# Nanobody variants against a DUF1573 domain-containing protein

The target is a DUF1573 domain-containing protein from a Bacteroidota bacterium, possibly a single domain of it.

Target sequence: MRSIVFCLLIFLSYSCFRAEGGKGGEDTKDETKPPVLEFARLTHHFGDVNQGEKVACRFIYRNAGGSDLVIHSAVASCGCTVPSFSREPLPPGGEESMEVVFDTAGRSGKQVKTIYVRSNASNNPVVLTIHAKVVLK

Starting nanobody, numbered sequentially like the target: QVQLQESGGGLVQAGGSLRLSCAASGNIPSFDYMGWYRQAPGKEREFVAGILNDEIVYADSVKGRFTISRDNAKNTVYLQMNSLKPEDTAVYYCAASDDSLDKEYWGQGTQVTVSS

Predicted starting complex, target first:
Amino acid sequence: MRSIVFCLLIFLSYSCFRAEGGKGGEDTKDETKPPVLEFARLTHHFGDVNQGEKVACRFIYRNAGGSDLVIHSAVASCGCTVPSFSREPLPPGGEESMEVVFDTAGRSGKQVKTIYVRSNASNNPVVLTIHAKVVLK
Amino acid sequence: QVQLQESGGGLVQAGGSLRLSCAASGNIPSFDYMGWYRQAPGKEREFVAGILNDEIVYADSVKGRFTISRDNAKNTVYLQMNSLKPEDTAVYYCAASDDSLDKEYWGQGTQVTVSS
Repeated sequence: MRSIVFCLLIFLSYSCFRAEGGKGGEDTKDETKPPVLEFARLTHHFGDVNQGEKVACRFIYRNAGGSDLVIHSAVASCGCTVPSFSREPLPPGGEESMEVVFDTAGRSGKQVKTIYVRSNASNNPVVLTIHAKVVLK
Repeated sequence: QVQLQESGGGLVQAGGSLRLSCAASGNIPSFDYMGWYRQAPGKEREFVAGILNDEIVYADSVKGRFTISRDNAKNTVYLQMNSLKPEDTAVYYCAASDDSLDKEYWGQGTQVTVSS
């Protein structure tokens, strides 16, 4: 009955102490580095979708910079396309998602929609694209 | 009802320039968005440049080489393309959305070919 319990207690204390440092933040904060908005992908394909449906996707992004990332706006080229995002500061190394809903009512054929994402990041703005083919039922 | 017509495409040597125009005709609403897209052979249509409520955005691949502008009195959007590269070869499409961003219009496209 040696060492494992002692090591676990030390590890738990060390982990609790470190958890005070921020949510989901694995990277070391460096306030001399600006925030960086990094999306896992910039394009989403819905494929064939039935007219009249609302379809949704998520764009996963992270803060690859050294200071807190704040999304200011996400505006689509068409009101049929509605992005949703958190306005809370995202610490370095943090991850979030942007949900994009596309309303296919009144549309047909090939669709390309553009979302302009503005933030306090140095790589601002970021352009996202969705593609779909709207078919009649 | 509303039609968009692109013009100004053609063949140009690398390093050259072209100016694309897209004019709206018919029963023209106010447009809150006007923009340019392109589709190269075997590729998906991609964003090039847009104006949304007077905010201008460029794709990274064209920043510093292309300039978008609009003439609201003529309901026309322009794309000045400088320092053209063979990679800019594509059909260029104009798009517009009305003042509610609800109704979207597309042009038929104009071919741009950049030879090396």

All structures and effects described here come from computational predictions assessed at the interface, and none is measured.

## 1. L52->A, V57->L, E104->T

With L52->A, V57->L and E104->T, the nanobody is predicted to bind far worse than its parent, the best design so far. In the parent, CDR2 residues L52 and V57 both lean on target Y116, while E104 in CDR3 forms a salt bridge with target K113. The variant cannot be placed reliably, so the responsible mutation is unclear.

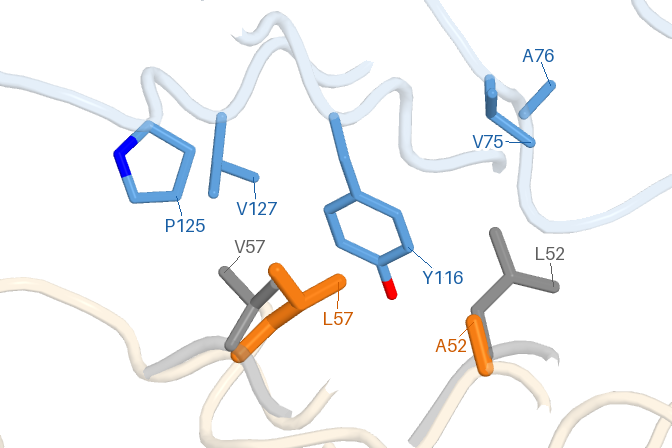
V57->L and L52->A overlaid on the parent's pose near target V75, Y116 and P125, with old side chains gray, new ones orange and target residues blue. In every panel, a dashed line is a polar contact in that particular model; a bond that most other predictions lack is treated as absent in the text.

## 2. Y33->Q, L52->S

Pairing Y33->Q with L52->S also gives much worse predicted binding. Y33, in CDR1, rests against target S77 and Y116 and hydrogen-bonds to the latter, while L52 covers target V75 and Y116. No dependable pose emerges, perhaps because two smaller polar side chains cover this surface poorly.

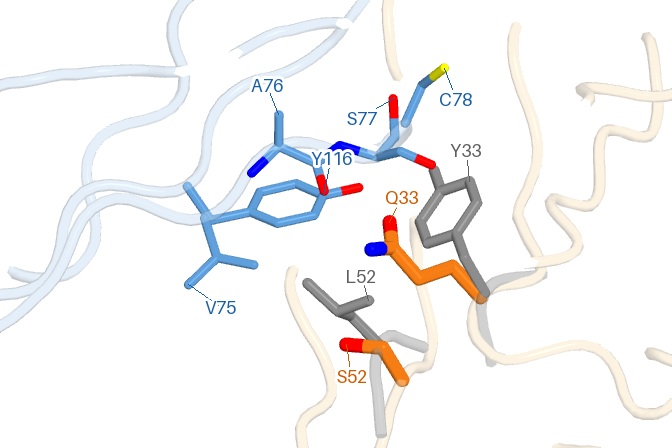
Y33->Q and L52->S overlaid on the parent's pose near target V75, S77 and Y116.

## 3. D54->G

D54->G leaves predicted binding about the same. Neither residue at this CDR2 position holds a lasting contact with the target, although binder L101 loses its contact with target C78. The parent stays.

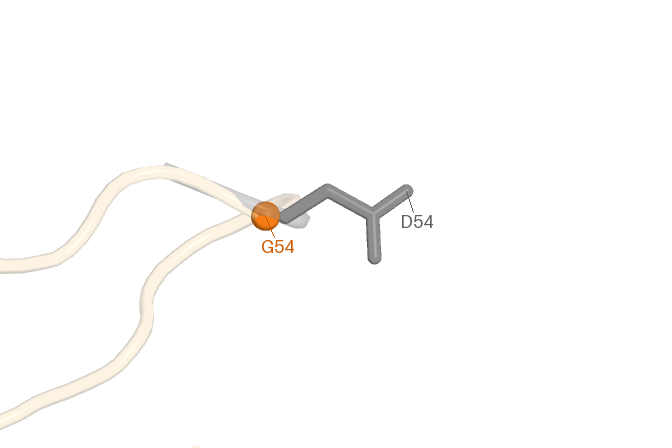
D54->G, with no target residue close enough to draw.

## 4. Y33->R, L52->Q, E104->D

The variant carrying Y33->R, L52->Q and E104->D is predicted to bind far worse. Its placement is uncertain. It puts polar side chains where the parent packs against target Y116, and aspartate has a shorter reach toward target K113. Either change could matter.

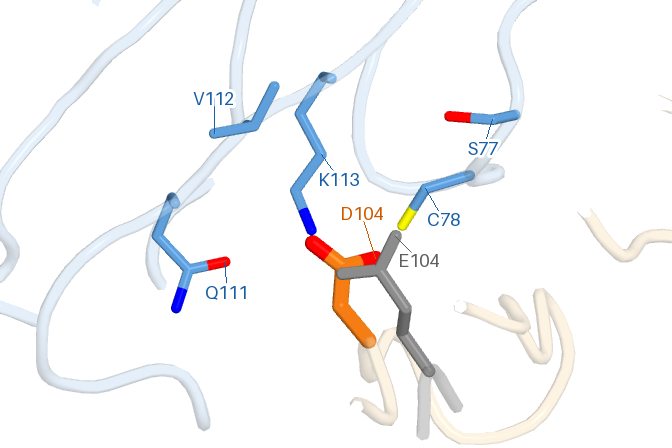
E104->D overlaid on the parent's pose near target C78 and K113.

## 5. Y33->N, L52->M

Y33->N with L52->M makes little difference to predicted binding, and the parent is kept. N33 only grazes target A76 and S77, but M52 preserves the packing on target V75 and Y116, and binder D102 gains contact with target G79. Tyrosine at 33 thus appears dispensable, at least while position 52 remains sizeable and hydrophobic.

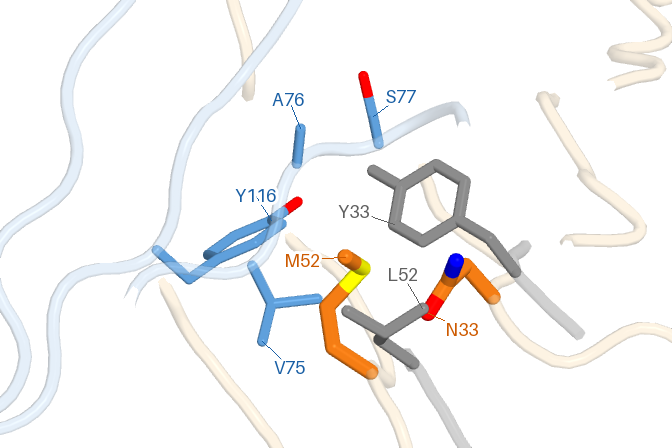
L52->M and Y33->N beside target V75, A76, S77 and Y116.

## 6. L101->M, E104->I

Two CDR3 mutations, L101->M and E104->I, make predicted binding much worse. The parent's L101 touches target C78 and shares a backbone hydrogen bond with target G79. Isoleucine cannot reproduce E104's salt bridge to target K113, a plausible cost, but without a trustworthy pose this remains a guess.

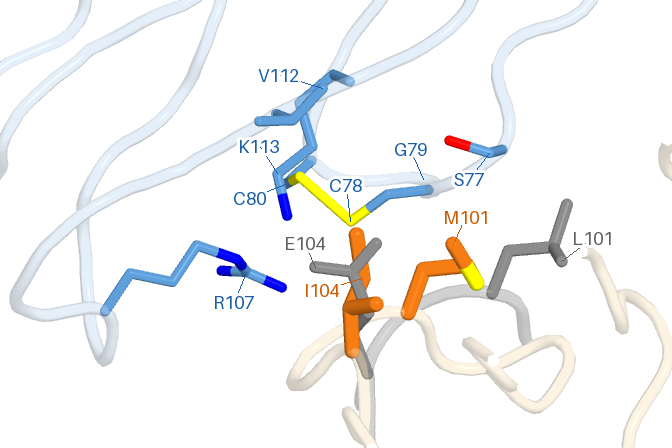
L101->M and E104->I overlaid on the parent's pose near target C78, G79 and K113.

## 7. P29->G, Y33->F, D99->F

Together, P29->G, Y33->F and D99->F are predicted to bind far better, and this variant becomes the parent. In CDR3, D99 had no stable contact, whereas F99 lies against target S77 and C78. F33 still meets target Y116, without the hydrogen bond, and position 29 remains out of contact.

Neighboring contacts shift too. Binder E104 gains target C78 and a salt bridge to target R107, while L101 loses its contacts and D102 its backbone bond to R107. The new aromatic packing is an appealing explanation, but the three mutations share the credit.

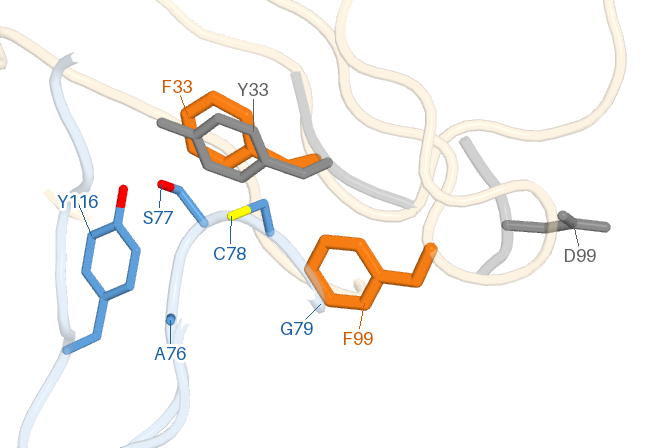
Y33->F and D99->F beside target S77, C78 and Y116.

## 8. V57->A

V57->A is predicted to bind better and is carried forward. Alanine keeps valine's contacts with target Y116 and P125. Meanwhile, the backbone of binder G50 gains a hydrogen bond to Y116, and F33 reaches target S77. The smaller side chain may let CDR2 settle closer.

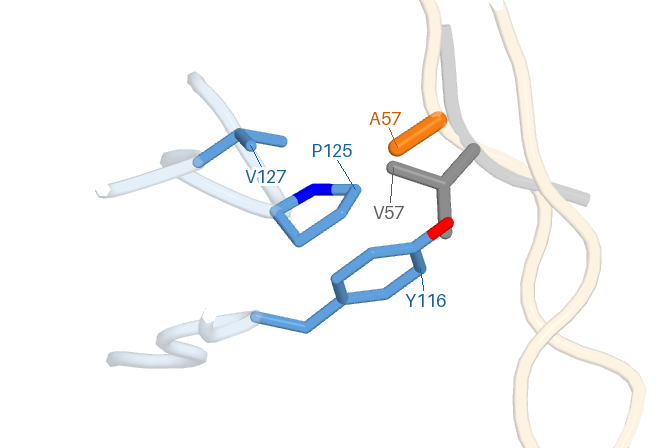
V57->A beside target Y116, P125 and V127.

## 9. A57->L, F99->D

Combining A57->L with F99->D yields far worse predicted binding. D99 hydrogen-bonds to the backbone of target G79 but gives up the ring's packing on target S77 and C78. L57 still touches target Y116 and P125, yet binder G50's hydrogen bond disappears, as do the contacts of F33 with target S77 and framework Y37 with target T114. Crowding at 57 and lost coverage at 99 may both contribute.

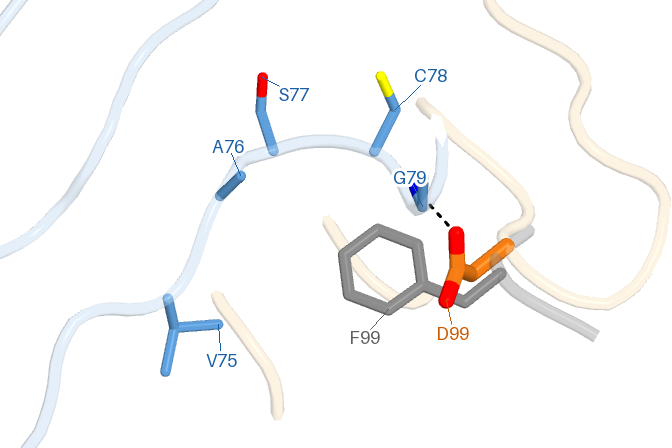
F99->D beside target S77, C78 and G79.

## 10. G50->R

On its own, G50->R is predicted to bind far worse. Glycine at this CDR2 position brings its backbone within hydrogen-bonding distance of target Y116. The variant has no reliable pose, and a long, charged side chain probably cannot fit so close to that ring.

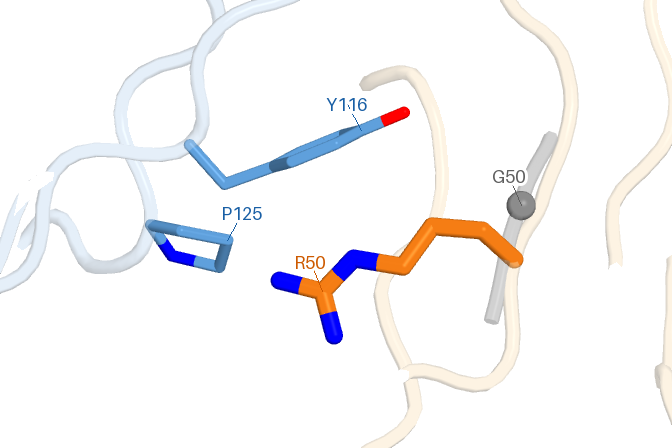
G50->R near target Y116 and P125.

## 11. F99->W

The F99->W variant is predicted to bind worse. Tryptophan keeps target C78, reaches V75 and G79, and hydrogen-bonds to the S77 backbone, but binder Y37 loses its packing on target T114. The larger ring may nudge the rest of the nanobody out of place, so extra local contacts need not help.

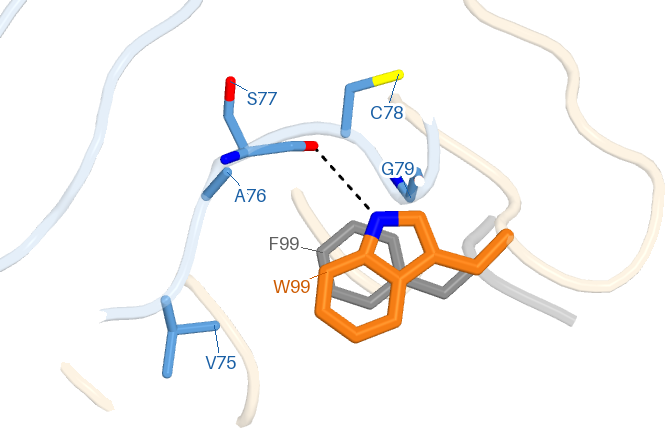
F99->W beside target V75, S77, C78 and G79.

## 12. E55->I

Predicted binding is better with E55->I, which joins the parent. In CDR2, E55 touched target Y116, R118 and P125 and formed a salt bridge with R118. Isoleucine retains only the packing on Y116 and R118, and binder A57 also loses P125. The contacts alone do not explain the gain, though hydrophobic cover for the tyrosine ring and the arginine's carbon chain may outweigh an exposed charge pair.

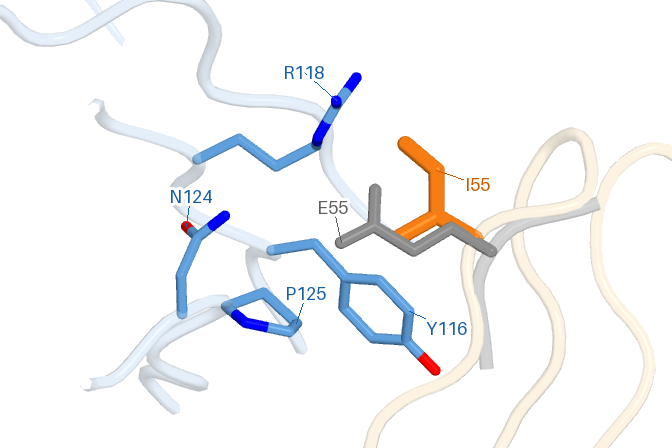
E55->I beside target Y116, R118 and P125.

## 13. A57->L, E104->W

With A57->L and E104->W, the nanobody is predicted to bind much worse. No convincing pose is found. Leucine adds bulk beside target Y116, and tryptophan removes the charge that paired with target R107 and K113. Every variant with L57 or without E104 has fared badly, but always alongside other mutations.

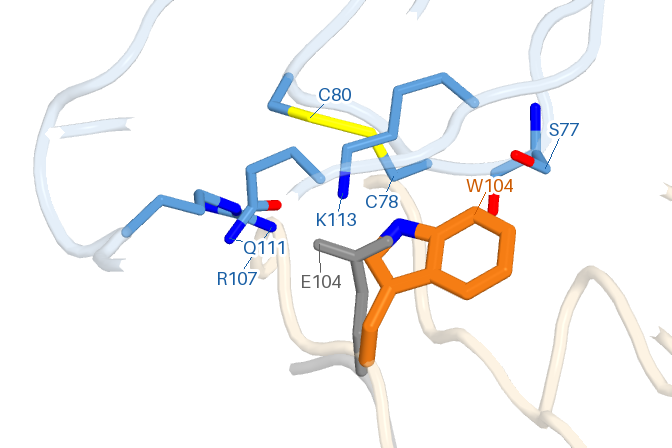
E104->W overlaid on the parent's pose near target C78, R107 and K113.

## 14. N53->L, D54->G

The CDR2 pair N53->L and D54->G is predicted to bind better, and both are kept. Position 53 only brushes target V75 before and after, and 54 stays out of contact, so contacts do not account for the result. D54->G was neutral in an earlier parent, which hints at a role for leucine without establishing it.

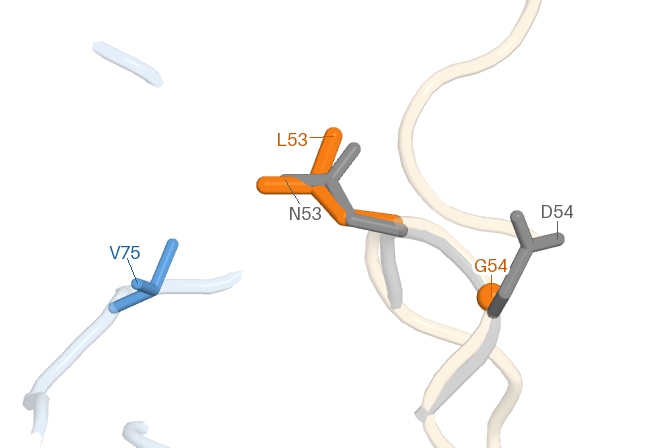
N53->L and D54->G near target V75.

## 15. L52->A, L53->F, D102->P

L52->A, L53->F and D102->P together give far worse predicted binding. A52 keeps target Y116 but loses V75 and A76. F53 now rests on V75, and binder F99 gains target A76 and G79, evidently without compensating. P102 has only a backbone hydrogen bond to target R107 in place of a salt bridge. Binder E104's bridge to R107 also goes, as does G50's bond to Y116. These losses could all contribute.

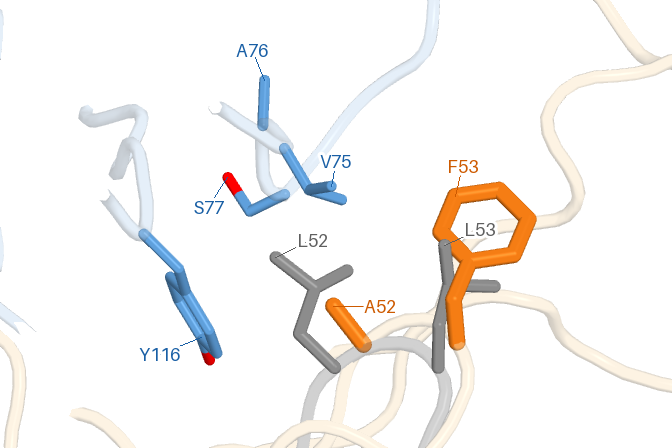
L52->A and L53->F beside target V75, A76 and Y116.

## 16. G50->W, I55->M

The variant with G50->W and I55->M is predicted to bind far worse. M55 keeps isoleucine's partners, target Y116 and R118. W50 spreads over target S77, T114, I115 and Y116, but its backbone bond to Y116 is gone. Binder F47 also loses Y116, and L52 loses target A76. Given the result with arginine, bulk at 50 is the likelier cause.

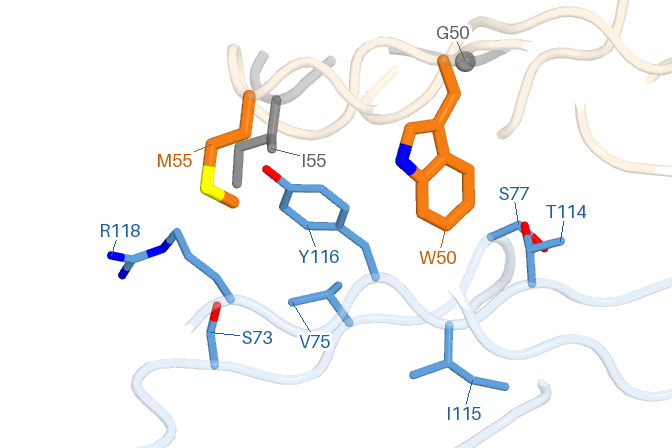
G50->W and I55->M beside target S77, T114, Y116 and R118.

## What the predictions favor

The best design overall is variant 14, predicted to bind far better than the start. It carries P29->G, Y33->F, N53->L, D54->G, E55->I, V57->A and D99->F.

Final sequence: QVQLQESGGGLVQAGGSLRLSCAASGNIGSFDFMGWYRQAPGKEREFVAGILLGIIAYADSVKGRFTISRDNAKNTVYLQMNSLKPEDTAVYYCAASDFSLDKEYWGQGTQVTVSS

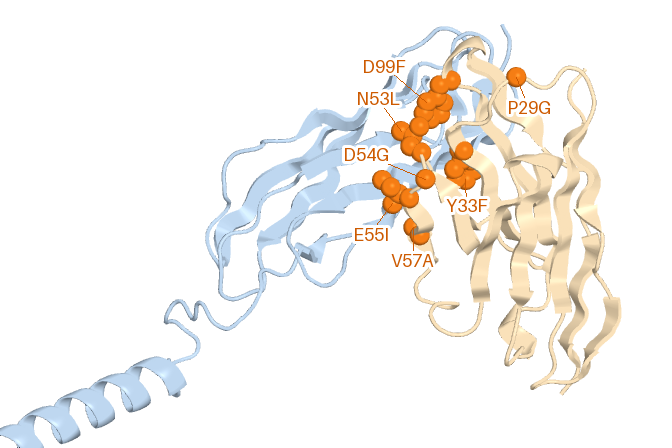
The final complex, with the target pale blue, the binder pale orange and side chains that differ from the start as orange spheres.

Around target Y116, the predictions favor hydrophobic side chains of the right size: leucine or perhaps methionine at binder 52, isoleucine at 55 and alanine at 57, with glycine at 50 allowing a close backbone approach. At target S77 and C78, they prefer phenylalanine at 99 to tryptophan, with F33 and the hydrogen-bonding S97 alongside. Target R107 and K113 appear to suit the acidic D102 and E104.

The framework completes the interface, though it was never varied. Binder Y37 and F47 meet target T114, Y37 and W106 cover target V112, and E44 hydrogen-bonds to target H45 and H131.

The predictions argue most clearly against bulk at 50 and a larger ring at 99. On evidence from combined mutations only, they also discourage leucine at 57, small or polar residues at 52, and replacing E104.